A two-helix minibinder against a nicotinate-nucleotide adenylyltransferase

The starting design is a 65-residue minibinder that lays two helices against a probable nicotinate-nucleotide adenylyltransferase from Coxiellaceae. All structures and binding changes described here come from computer prediction, not from laboratory measurement.

Target sequence: MFPLLGLFGGTFDPIHKGHLALANELIQKLPSLTEIQFIPSRQPPHRPSPLASPADRLEMIKRAIANQPNLILNDVEIKGNDISYTINTLKILRPLFLTHALCFILSTDAFADFKHWHQSSVILEYCHLIVVNRPNYRLPQQPWLSDLLSHHQTENAEDLGRFQFGKIFFQTLSPRPISATQIRHYLAKGDYEIVAPLLPKTVLTYIKAHKLYQQ

Starting design: MDKEDIELLKRLKRDKKKLDKLYKKLRREGKDSMADIAARQLKITAAMIEKQKRKIARKAKEENQ

Along the binder's first helix, Arg11 rests on target Phe2, Asp15 and Lys18 meet target Leu98, Leu19 touches target Leu96, and Leu22 covers target Pro95 and Leu96. On the second helix, Met34 lies against target Ile92 and Leu96, Ile37 and Gln41 against target Phe97, and Met48 against target Thr99. Polar links accompany this largely nonpolar patch: binder Ser33 hydrogen-bonds to target Asp75, and binder Arg40 forms a salt bridge with target Glu35. Each trial makes substitutions in the template, meaning the best binder so far, and is compared with it.

Trial 1 puts glutamate in place of Asp15, and computed binding goes down sharply. The aspartate sits against target Leu98, whereas the variant has no reliable placement on the target. Since the charge is unchanged, the added methylene is the likely cause, perhaps pushing the carboxylate into a spot that cannot accommodate it.

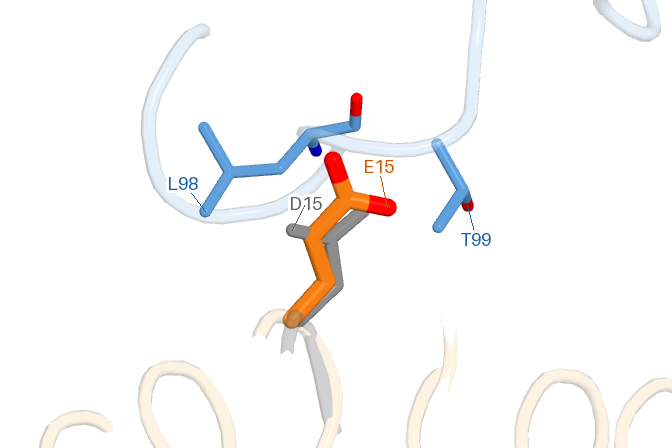
Glutamate (orange) in place of binder Asp15 (gray), with target Leu98 and Thr99 in blue. Throughout, dashed lines are the polar contacts of just the one model drawn; the text counts only contacts that most of the models share.

In trial 2, serine in place of Arg11 gives a poorer predicted binder. The long arginine reaches target Phe2, while serine makes no lasting contact. Arginine can lay its aliphatic stem or flat guanidinium group on an aromatic ring, and serine is presumably too short to compensate.

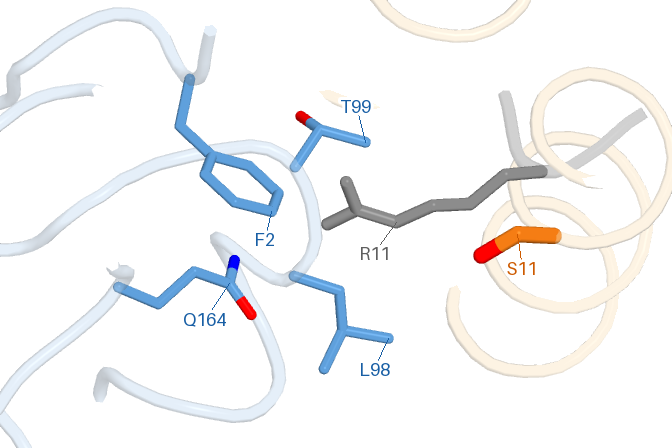
Serine in place of binder Arg11, with target Phe2, Leu98, Thr99 and Gln164.

Isoleucine in place of Lys24, in trial 3, is predicted to be neutral. Neither side chain engages the target from this first-helix position, which probably explains why exchanging a charge for a hydrocarbon matters so little. The template keeps its lysine.

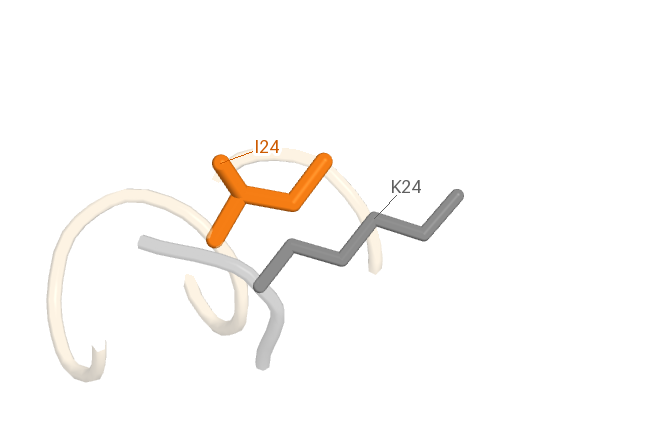
Isoleucine in place of binder Lys24, with no target residue near enough to show.

Trial 4 tests valine in place of Leu19, and predicted affinity is essentially unchanged. Leucine presses on target Leu96; the shorter valine only grazes that residue and Pro95. Elsewhere, binder Gln41 gains a hydrogen bond to target His100, which may offset the looser fit. The substitution is not carried forward.

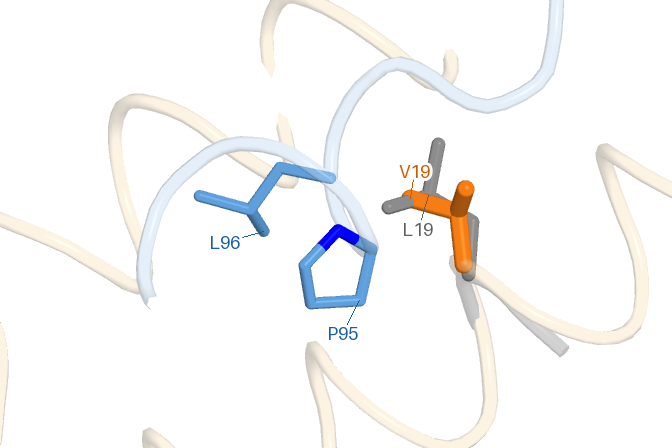
Valine in place of binder Leu19, beside target Pro95 and Leu96.

Trial 5 combines threonine in place of Arg11 with valine in place of Gln41, and the pair scores below the template. Valine preserves the glutamine's contact with target Phe97, but threonine loses the arginine's contact with target Phe2. The resemblance to trial 2 points toward position 11, although a cost from the valine cannot be excluded.

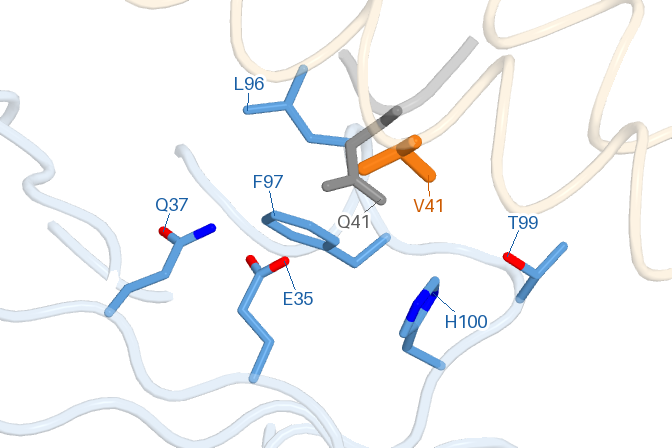
Valine in place of binder Gln41, with target Phe97 and neighbors including Leu96, Thr99 and His100.

With valine in place of Asp15, in trial 6, computed binding holds about level, and the template stays as it is. Valine lies against target Leu98 just as aspartate does. The negative charge therefore seems dispensable, and comparison with glutamate suggests that a compact side chain is what matters here.

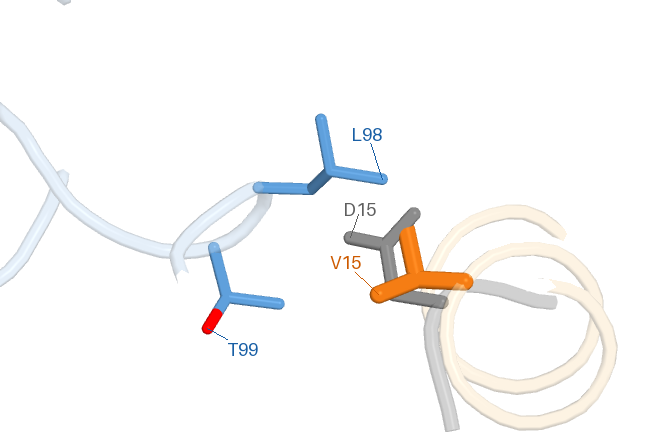
Valine in place of binder Asp15, next to target Leu98 and Thr99.

Trial 7 introduces tryptophan in place of both Arg11 and Arg40, and predicted affinity decreases steeply. In the template, the former leans on target Phe2 and the latter pairs with target Glu35; the variant cannot be positioned with any certainty. Tryptophan is bulky and cannot form a salt bridge, but the damage cannot be apportioned between the substitutions.

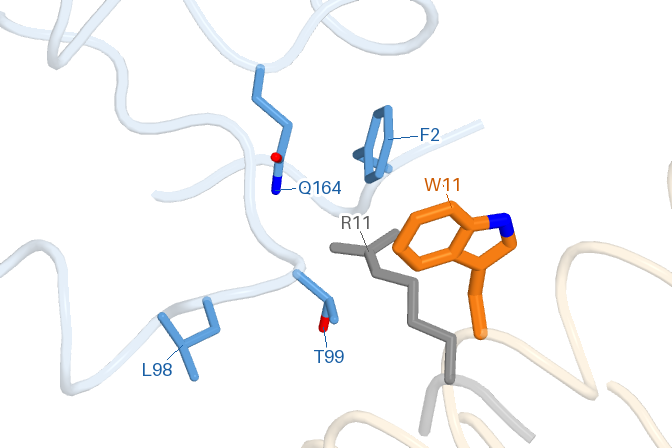
Tryptophan in place of binder Arg11, with target Phe2, Leu98, Thr99 and Gln164.

In trial 8, glutamate in place of Leu8 is predicted to be beneficial. Neither residue is in steady touch with the target, so the contacts do not explain the gain. One possibility is that a charged, helix-compatible side chain suits this part of the first helix better than a hydrophobic one. The Glu8 variant becomes the template.

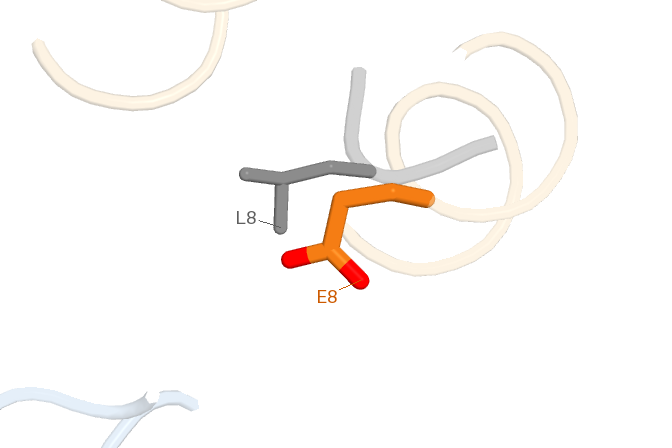
Glutamate in place of binder Leu8, with no target residue close enough to draw.

Lysine in place of Glu4, in trial 9, scores about the same as the new template and is not retained. This position, near the start of the first helix, stays clear of the target with either side chain, consistent with its indifference to a reversal of charge.

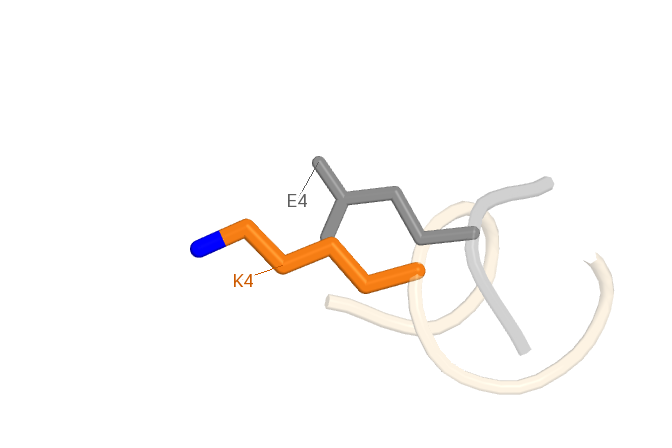
Lysine in place of binder Glu4, with no target residue in range.

Trial 10 sets phenylalanine in place of Met48, and computed binding goes down. In the current template the methionine touches target Pro3 and Thr99, and phenylalanine touches the same residues. The partners alone thus give no explanation, though a flexible thioether chain may follow this loop surface more closely than a rigid ring can.

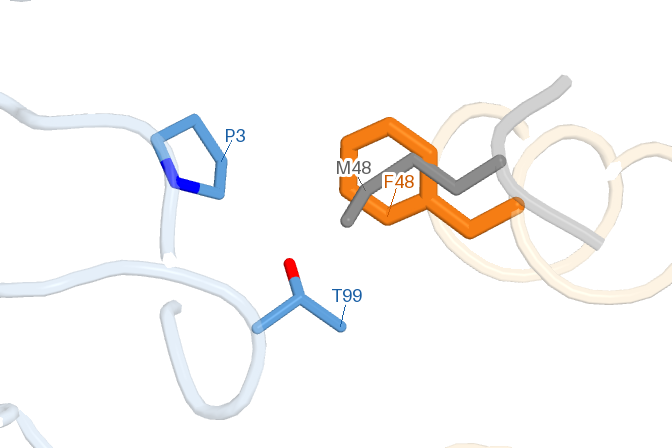
Phenylalanine in place of binder Met48, with target Pro3 and Thr99.

Glutamine in place of Leu12 makes the design of trial 11 a far poorer predicted binder. The template's leucine, on the first helix, rests against target Thr99, and with glutamine no dependable bound arrangement emerges. An amide is costly to shield from water without hydrogen-bond partners, so it may disturb this contact or the packing of the binder's own helices.

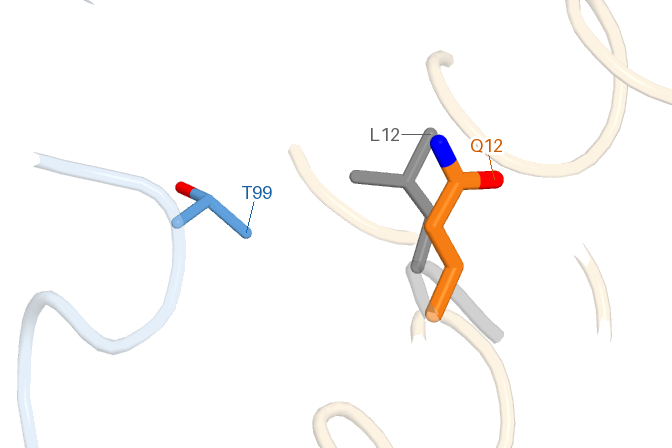
Glutamine in place of binder Leu12, beside target Thr99.

Trial 12 puts glutamate in place of Met34, and predicted affinity increases. Methionine spreads over target Val76, Ile92 and Leu96. Glutamate keeps only Ile92, while binder Ile37, a helical turn away, now reaches target Leu96. The gain may reflect a better seating of the second helix, with isoleucine taking over the nonpolar contact; no salt bridge to the new carboxylate appears. Glu34 joins Glu8 in the template.

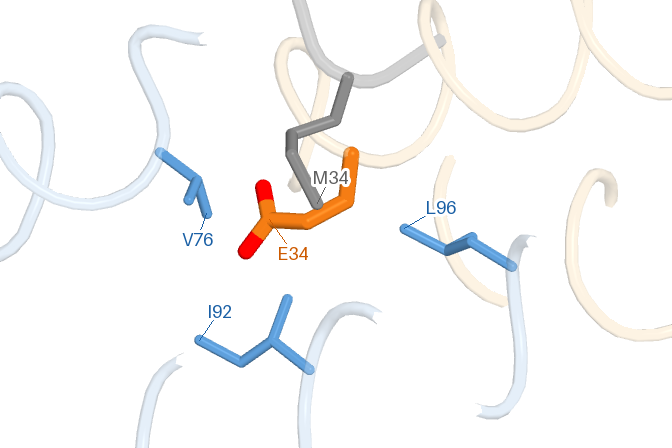
Glutamate in place of binder Met34, with target Val76, Ile92 and Leu96.

In trial 13, asparagine in place of Leu22 together with tyrosine in place of Arg40 is predicted to be strongly deleterious. The template's leucine covers target Pro95 and Leu96, and its arginine bridges to target Glu35 while lying along Ile72. The variant yields no trustworthy complex. Losing either the hydrophobic cover or the charge pair could be responsible, and this trial does not separate them.

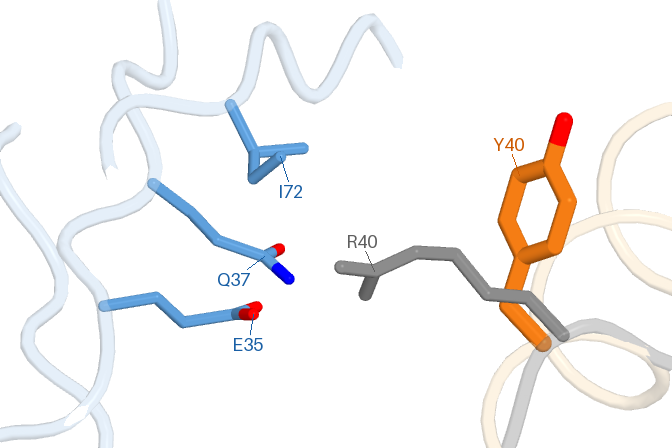
Tyrosine in place of binder Arg40, overlaid on the earlier design's pose, with target Glu35, Gln37 and Ile72.

Trial 14 pairs glutamate in place of Asp15 with lysine in place of Ala38, and scores far below the template. Beforehand, the aspartate contacts target Leu98 and Thr99, and the alanine just brushes target Leu96; afterward, the binder's position is uncertain. Glutamate alone does comparable harm in trial 1 and may suffice here, so the effect of the lysine remains unknown.

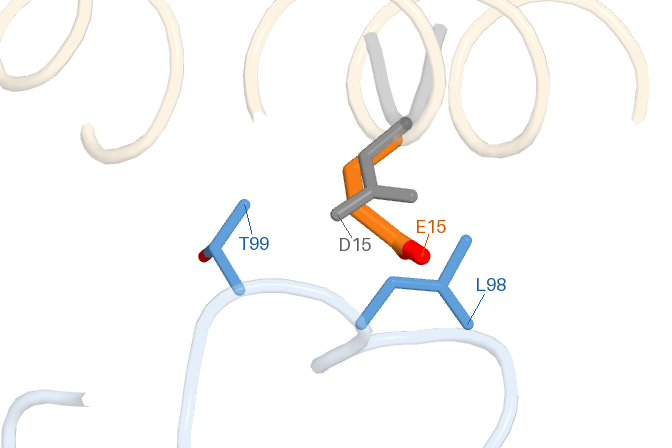
Glutamate in place of binder Asp15, overlaid on the earlier design's pose, with target Leu98 and Thr99.

In trial 15, with glutamate in place of Asp32 and asparagine in place of Asp36, computed binding goes up. Neither second-helix position holds a contact with the target before or after, leaving no direct explanation. Glutamate generally favors helices more than aspartate does, and asparagine removes a negative charge from a helix that approaches target Glu35 and Asp75. Either could help, and both substitutions enter the template.

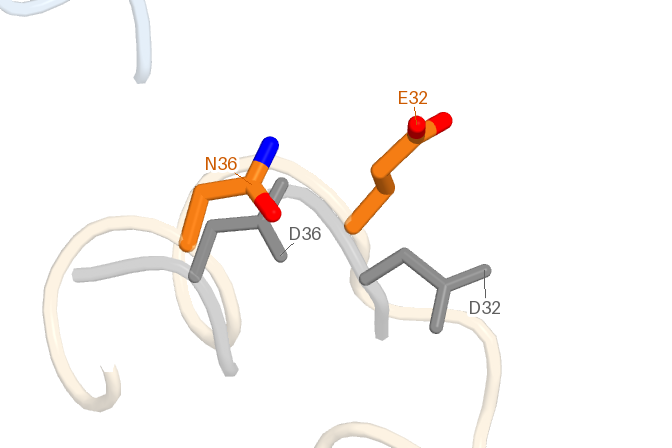
Glutamate in place of binder Asp32 and asparagine in place of binder Asp36, with no target residue near enough to show.

Trial 16 tests lysine in place of Arg40, and predicted affinity decreases greatly. Arginine forms the salt bridge with target Glu35 and lies against Ile72, whereas lysine loses the bridge and merely skims the isoleucine. Farther away, binder Leu12 parts from target Thr99 and binder Met48 from target Pro3. Positive charge alone seems insufficient: the reach and hydrogen-bonding geometry of the guanidinium group probably help to seat the whole binder. Arginine stays.

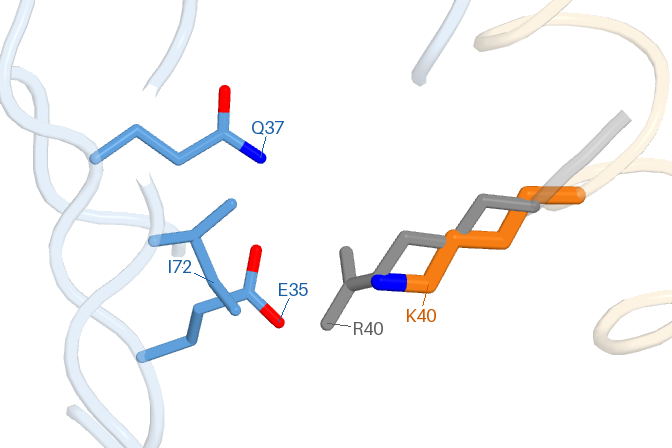
Lysine in place of binder Arg40, with target Glu35, Gln37 and Ile72.

The best design overall is that of trial 15, carrying Glu8, Glu32, Glu34 and Asn36. It is a far better predicted binder than the starting design, and its interface is modelled with confidence.

Final design: MDKEDIEELKRLKRDKKKLDKLYKKLRREGKESEANIAARQLKITAAMIEKQKRKIARKAKEENQ

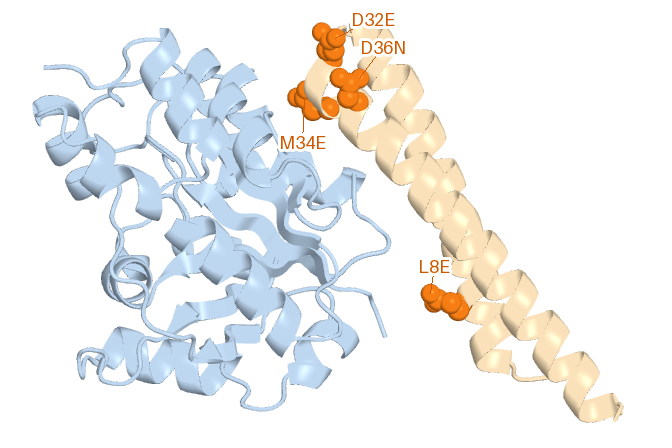
The whole final complex, with the target pale blue, the binder pale orange and the side chains that differ from the start as orange spheres.

The predictions favor a binder that covers the target's largely nonpolar stretch from Ile92 to Thr99. Binder Leu19, Leu22 and Ile37 supply aliphatic surface around target Pro95, Leu96 and Phe97, with Lys18 and Gln41 alongside, though valine is tolerated at position 19. Near target Thr99, leucine is preferred to glutamine at binder position 12, and methionine to phenylalanine at 48. Position 15 calls for a compact residue against target Leu98, either aspartate or valine. On the polar side, position 40 calls for arginine to pair with target Glu35, while binder Ser33, never varied, keeps its hydrogen bond to target Asp75. Arginine is also preferred to serine at position 11 in the starting design, although its contact with target Phe2 is not part of the final interface.

The predicted gains come from glutamate at binder position 34, beside target Ile92, and from polar substitutions away from the contact surface, at position 8 and at 32 and 36 together. The changes to avoid are a polar amide at 12, an aromatic ring at 48, and two exchanges that look conservative yet sharply lower computed binding: glutamate in place of Asp15 and lysine in place of Arg40.